Nanobody variants against a galectin

The target was a galectin with the sequence: LTSGDRSTLGELEVKNMDMKPGSTLKITGRIADGADGFVINLGQGTDKLNLHFNPRFSESTIVCNSLDGSNWGQEQREDHLCFSPGSEVKFTVTFESDKFKVKLPDGHELTFPNRLGHSHLSYLSVRGGFNTSSFKLKE

The binder, a nanobody numbered sequentially along its chain, started as: QLQLVESGGGLVQAGGSMRLSCAASGTISADGVGWHRQAPGKQRELVAKISLGRTTYDDSVKGRFTISRDNTKNTVYLQMNSLKVEDTAVYYCAAWDDVIYEIKYWGQGTQVTVSS

This is the structural model for those sequences.
Amino acid sequence: LTSGDRSTLGELEVKNMDMKPGSTLKITGRIADGADGFVINLGQGTDKLNLHFNPRFSESTIVCNSLDGSNWGQEQREDHLCFSPGSEVKFTVTFESDKFKVKLPDGHELTFPNRLGHSHLSYLSVRGGFNTSSFKLKE
Amino acid sequence: QLQLVESGGGLVQAGGSMRLSCAASGTISADGVGWHRQAPGKQRELVAKISLGRTTYDDSVKGRFTISRDNTKNTVYLQMNSLKVEDTAVYYCAAWDDVIYEIKYWGQGTQVTVSS
Repeated sequence: LTSGDRSTLGELEVKNMDMKPGSTLKITGRIADGADGFVINLGQGTDKLNLHFNPRFSESTIVCNSLDGSNWGQEQREDHLCFSPGSEVKFTVTFESDKFKVKLPDGHELTFPNRLGHSHLSYLSVRGGFNTSSFKLKE
Repeated sequence: QLQLVESGGGLVQAGGSMRLSCAASGTISADGVGWHRQAPGKQRELVAKISLGRTTYDDSVKGRFTISRDNTKNTVYLQMNSLKVEDTAVYYCAAWDDVIYEIKYWGQGTQVTVSS
């Protein structure tokens, strides 16, 4: 980990990340048995998320959104849920300044606009029913 | 430690109305709140939630139930109208942080019984 403490149950939080346009983030881990869902958050902090990536097993969908203070944006839903509780998975997130590209474990790619417009991401968290085993930021 | 306490349940005739309340023992830092129910012999299922600033209802209760919250009172409500015998269940309040999207807190439950 570059900074921050490993949380209980294998959660990940990084507060001093330096993710710039062109950067790729790879996250590997195991989805907990019986998980309701999990999240990968990228942004400026807990109250300013450029990308909230939220697979929801109870709804059989992936929900993406942005958070600016107390204001969530418009949900973007993706029905291509190619993984399940109990599996080991890898996600690749590419930041292209104007959007994010998230490559799912089977290679399917979704995109989400960078609505908040920041060109530098300092905050990463992986929360919920996901036990992170590694992450790697590459420019 | 946040505690959630449901109230307002009881016996009601079919076609009637009932309002459930869920009081939190402290400030809810979670952005998500909801109601689930568990009928005898069935798994707990979502009834209604406020998540990511939006309300969502199970299809079986749309148009009849309304979820709301009063953040100044740390209270979540479920207004249930046009009740049916099939709505009989223990109703549970739940709260979570939308950033995490994992239910962190459950109430003890309140029984709703709808008689024909």

All structures and binding outcomes here were computed predictions, and none was checked by experiment.

Trial 1 made T56Y in the binder's CDR2, and the variant was predicted to bind more tightly than the start. The starting design could not be placed on the target with confidence, so T56 had no contacts to compare. Y56 rested against target E59, in a helix, which suggested that the larger ring gave the binder a foothold there. The variant became the working design.

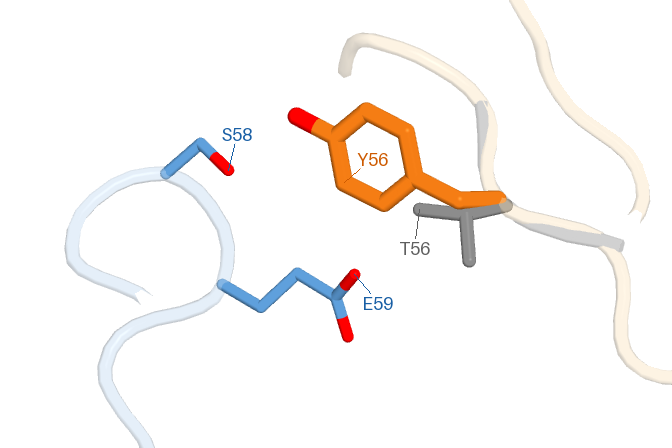
T56Y is shown with the old binder laid onto the new pose, the old side chain in gray, the new one in orange and target S58 and E59 in blue. The close-ups each come from a single predicted structure, whose polar contacts are dashed; the text goes by what most predictions agree on, which may be fewer bonds.

With R54S installed in CDR2 in trial 2, the nanobody was expected to be a better binder. R54 had formed a salt bridge with target E75, but it had also pressed its positive charge against target R77. Serine hydrogen-bonded to E75 without that repulsion, which probably explained the gain. Elsewhere, binder L46 and Y101 picked up target S58, while binder K49, L52 and V99 let go of target E59, W72 and L49, respectively. R54S was carried forward.

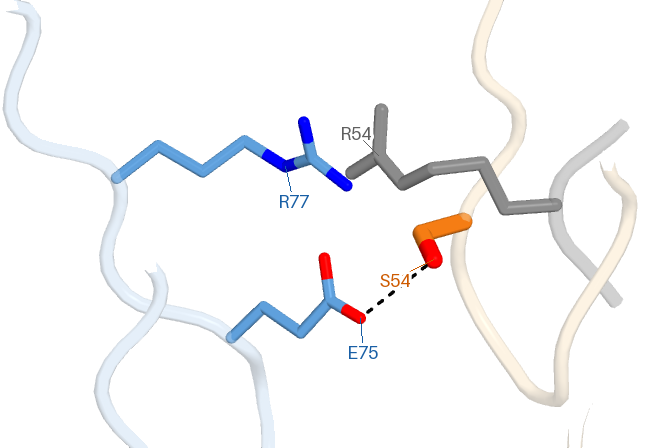
R54S is shown beside target E75 and R77.

Trial 3 examined D98Y in CDR3, and the predicted result was a large gain in binding. The aspartate had only grazed target V39, H52, R56 and W72, whereas tyrosine packed against R56 and W72. An aromatic ring suits the flat faces of arginine and tryptophan, and that fit plausibly drove the gain. Binder K49 also recovered its salt bridge with target E59, and binder Y101 traded its hydrogen bond to target S58 for packing against V39. D98Y joined T56Y and R54S in the working design.

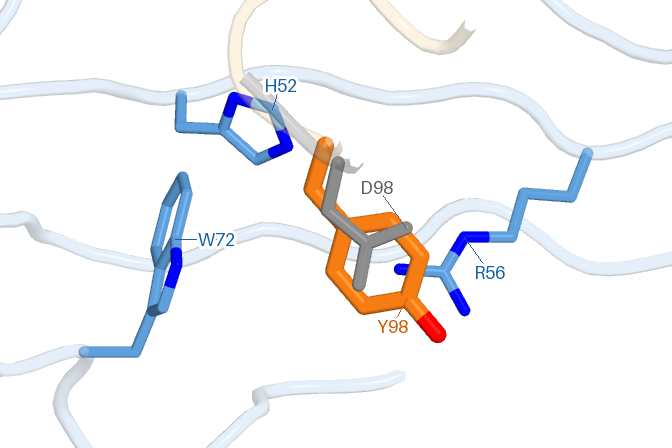
D98Y is shown with target H52, R56 and W72.

In trial 4, the computed affinity of the Y98E variant fell far below that of the working design. Glutamate still touched target W72 and replaced the ring's packing against R56 with a salt bridge. However, binder D31 lost its hold on W72, and binder Y101 came away from target V39. Pairing charges with R56 apparently could not make up for the ring and those other contacts, so Y98 was retained.

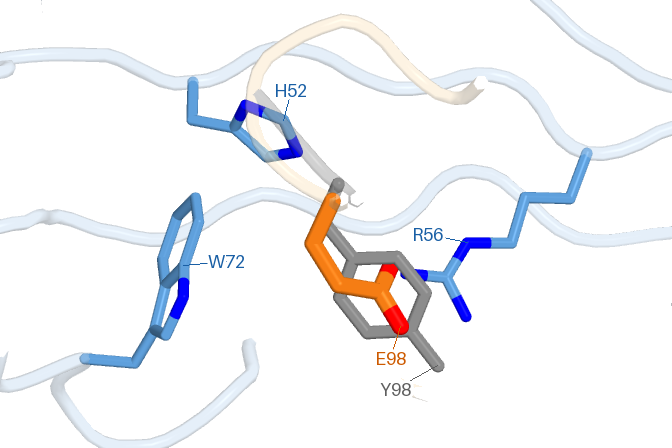
Y98E is shown with target H52, R56 and W72.

Trial 5 considered S51Y in CDR2, which was predicted to worsen binding greatly. Serine had only brushed target E75, and the much larger tyrosine did no more than brush R56 and E75. Binder S54 lost its hydrogen bond to E75, and target W72 lost contact with binder Y98 while gaining binder L52. The added bulk seemed to unsettle useful neighbours without forming a firm contact of its own, and the mutation was dropped.

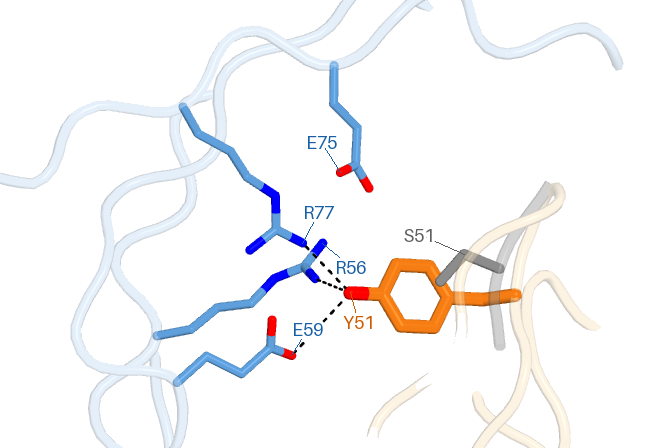
S51Y is shown among target R56, E59, E75 and R77.

Trial 6 made D31T in CDR1, and the modelled binding was much looser than the working design's. Aspartate had both hydrogen-bonded to target W72 and packed against it, while threonine made no lasting contact with the target. Binder L52, S54 and Y56 gained contacts, and binder L46 left target S58. The likeliest cost was the grip on W72, whose ring NH is a natural partner for a carboxylate. D31 stayed.

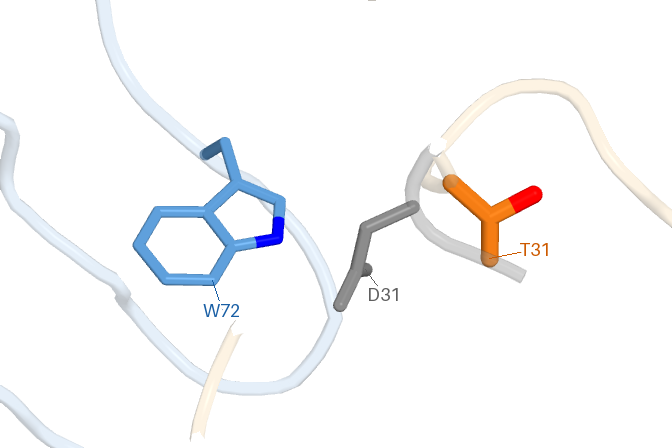
D31T is shown next to target W72.

With Y101A in CDR3, the variant of trial 7 was predicted to be a far inferior binder. The tyrosine had spread across target D36, G37, V39, N54 and R56, spanning loop and strand residues. Alanine reached only F38 and V39, and binder L46 again parted from target S58. A methyl group presumably could not cover so broad a patch, and the working design kept Y101.

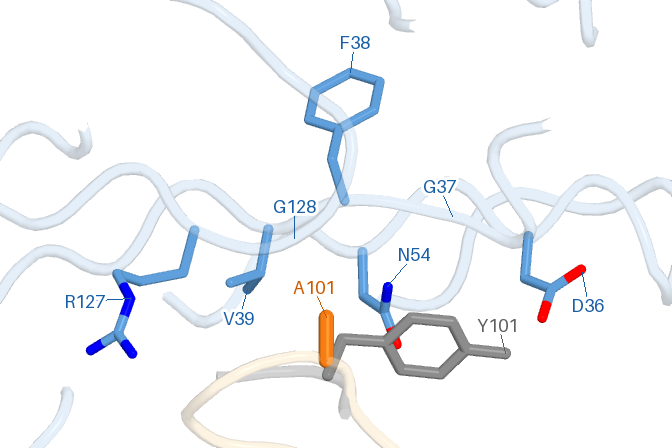
Y101A is shown with target residues including D36, G37, F38, V39 and N54.

Trial 8 tested Y98P, and the result was a large loss in predicted binding. Proline stayed against target W72 but gave up the tyrosine's packing with R56. Binder D31 lost its contacts with W72 and sat near the like charge of target E75, while target S58 packed with binder Y56 in place of L46. Both the missing aromatic ring and proline's constraint on the CDR3 backbone may have contributed. The mutation was set aside.

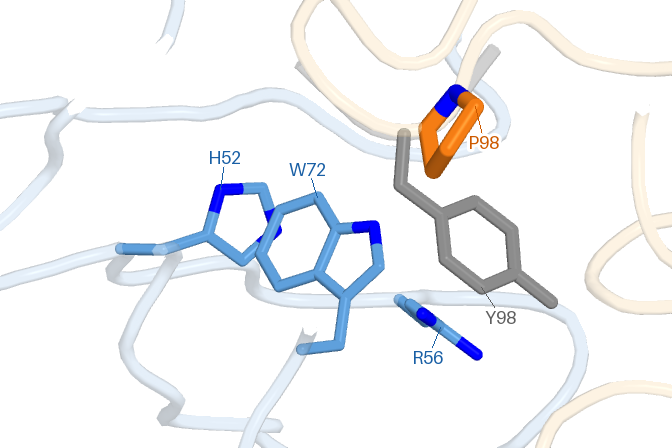
Y98P is shown with target H52, R56 and W72.

In silico, affinity declined steeply with Y98Q in trial 9. Glutamine kept contact with target W72 but not with R56, and binder D31 once more lost both its hydrogen bond and its packing with W72. A new salt bridge between binder E102 and target R127 did not rescue the variant. A flexible amide appeared to be a poor substitute for the broad face of tyrosine, which stayed in place.

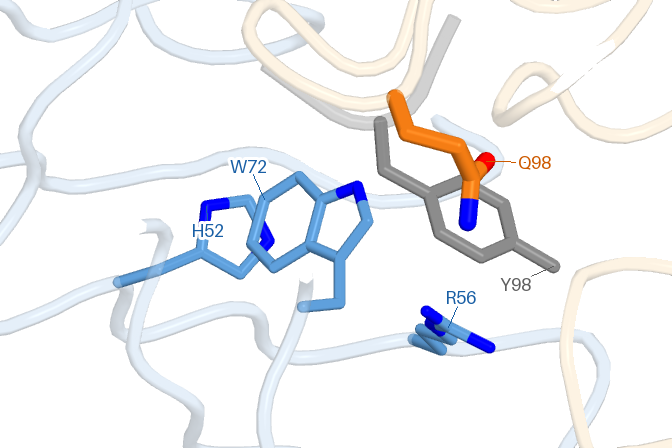
Y98Q is shown with target H52, R56 and W72.

Trial 10 took up Y56R in CDR2, which was expected to weaken binding substantially. In the working design, Y56 hydrogen-bonded to the backbone of target S58 and lay against E59. Arginine merely packed against S58 and formed no salt bridge with E59, despite their opposite charges. Binder L46, S54 and I100 also lost their respective contacts with target S58, E75 and G128, suggesting that the tyrosine helped seat the whole binder. Y56 was kept.

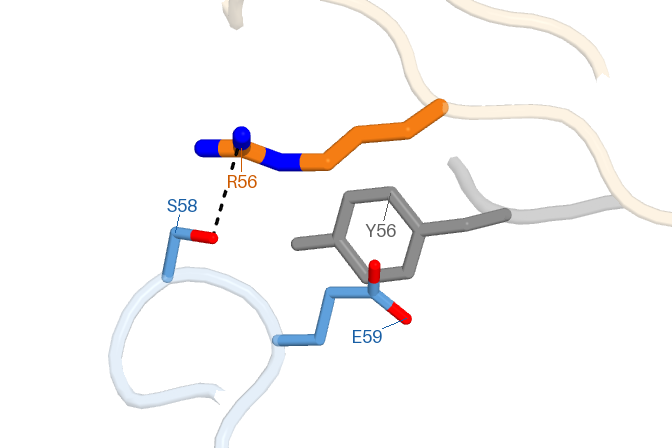
Y56R is shown beside target S58 and E59.

Trial 11 made Y101V, and the binder was predicted to hold far more loosely than the working design. Where tyrosine had covered target D36, G37, V39, N54 and R56, the valine variant had no reliable placement from which to read contacts. Together with the alanine result, this implied that a small hydrophobic side chain lacked the reach needed here. The mutation was not adopted.

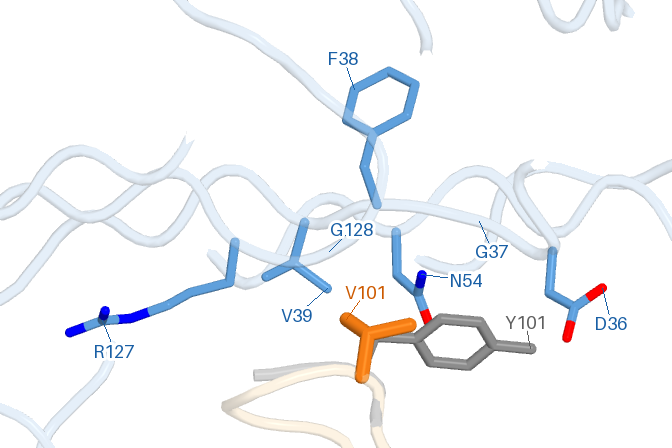
Y101V is shown with target residues including D36, G37, V39 and N54.

With Y98M installed in trial 12, the nanobody was modelled as a much poorer binder. Methionine only skimmed target H52, R56 and W72, where tyrosine had packed against the latter two, and binder E102 gained a salt bridge with target R127. Binder D31 kept its contacts this time, so the loss of packing at position 98 seemed costly in itself. The working design was unchanged.

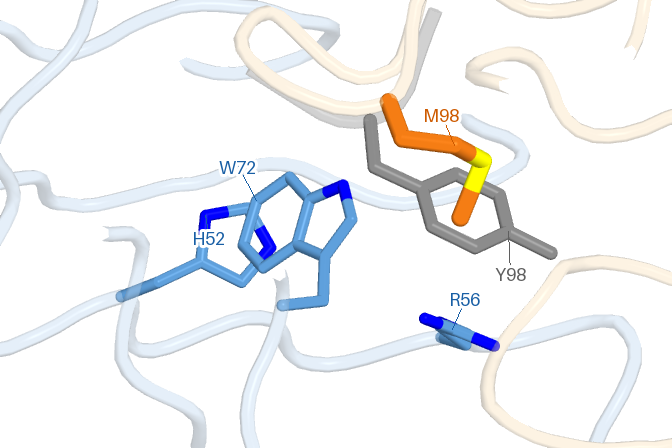
Y98M is shown with target H52, R56 and W72.

Trial 13 examined Y98R, and the computed result was a heavy loss in binding. Arginine abandoned the tyrosine's contacts with target R56 and W72 and formed a salt bridge with target D36, with the binder sitting in a different pose. Repulsion from the positive R56 may have encouraged that move. The mutation was discarded.

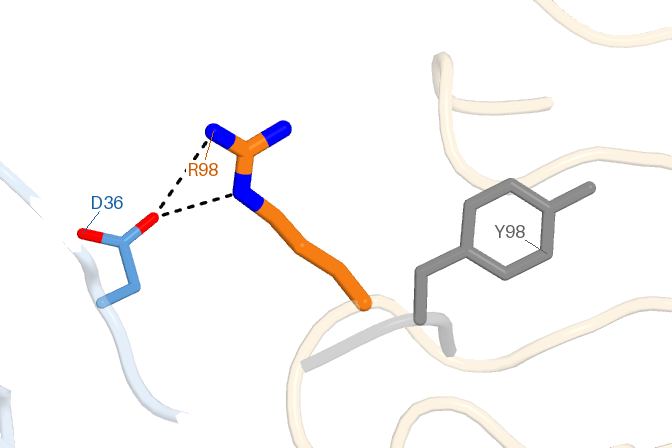
Y98R is shown with target D36, the old binder laid onto the new pose.

In trial 14, the predicted affinity of the D31L variant dropped sharply relative to the working design. Leucine lost the aspartate's hydrogen bond and packing with target W72 and found no stable partner. Binder L52 gained contact with W72, but binder L46 and S54 lost target S58 and E75, respectively. As with threonine, this pointed to a specific polar interaction that a more hydrophobic side chain did not replace, and D31 was retained.

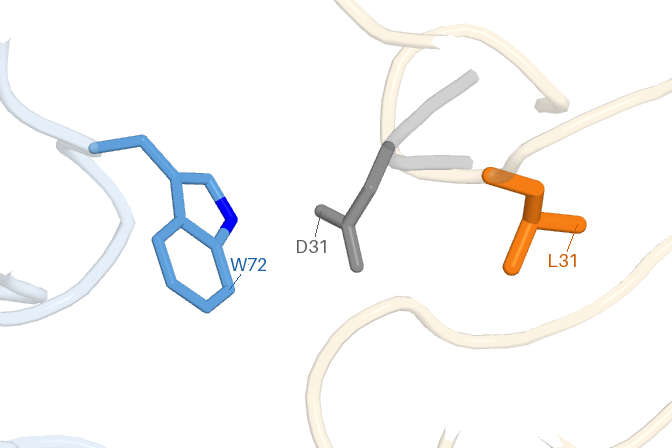
D31L is shown next to target W72.

Trial 15 considered Y98W, which was predicted to make binding much worse. Tryptophan packed against target R56 and W72 as tyrosine had. Binder S51 and S54 gained hydrogen bonds to target E75 and R77, respectively, and binder L52 met W72, while the backbone hydrogen bond between binder I100 and target G128 was lost. The larger ring may have displaced CDR3, but the contacts did not readily explain so large a decline. Y98 stayed.

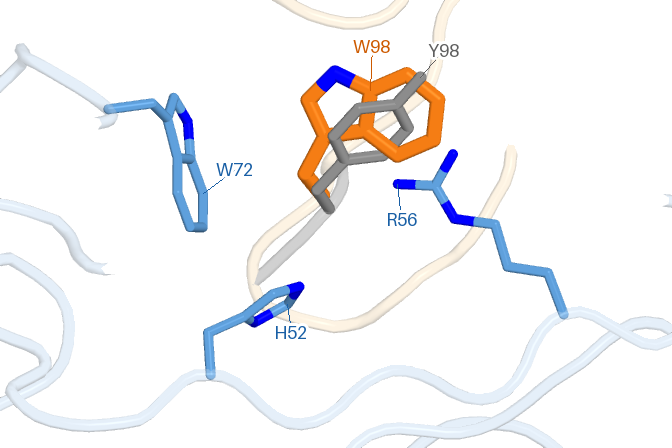
Y98W is shown with target H52, R56 and W72.

The best design overall was that of trial 3, which carried R54S, T56Y and D98Y, had a confidently modelled interface and was predicted to bind far better than the start. Its sequence was: QLQLVESGGGLVQAGGSMRLSCAASGTISADGVGWHRQAPGKQRELVAKISLGSTYYDDSVKGRFTISRDNTKNTVYLQMNSLKVEDTAVYYCAAWDYVIYEIKYWGQGTQVTVSS

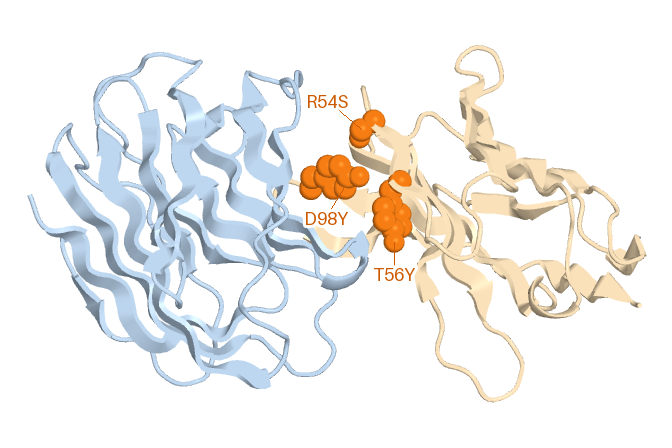
The whole final complex is shown with the target in pale blue, the binder in pale orange and the side chains that differ from the start as orange spheres.

Against this galectin, the predictions favored tyrosines at binder positions 56, 98 and 101. Y56 met the helical S58 and E59 of the target, Y98 packed against target R56 and W72, and Y101 covered target D36, G37, V39, N54 and R56. They also favored short polar side chains at binder positions 31 and 54, with aspartate hydrogen-bonding to target W72 and serine to target E75. Binder L46 and K49 met the target's helix, V99 met target N41, L49 and W72, and I100 met target R127 and G128, but these positions were never varied, so their preferences remained unknown.

The predictions disfavored arginine at binder position 54 beside target R77, a bulky ring at 51, small side chains at 101, and threonine or leucine at 31. Exchanging a tyrosine for a charge opposite to that of a nearby target residue fared badly at both 56 and 98, even when a salt bridge formed. At 98, tyrosine outranked every alternative tried, including tryptophan, so the modelled site appeared to want an aromatic ring of about that size and shape.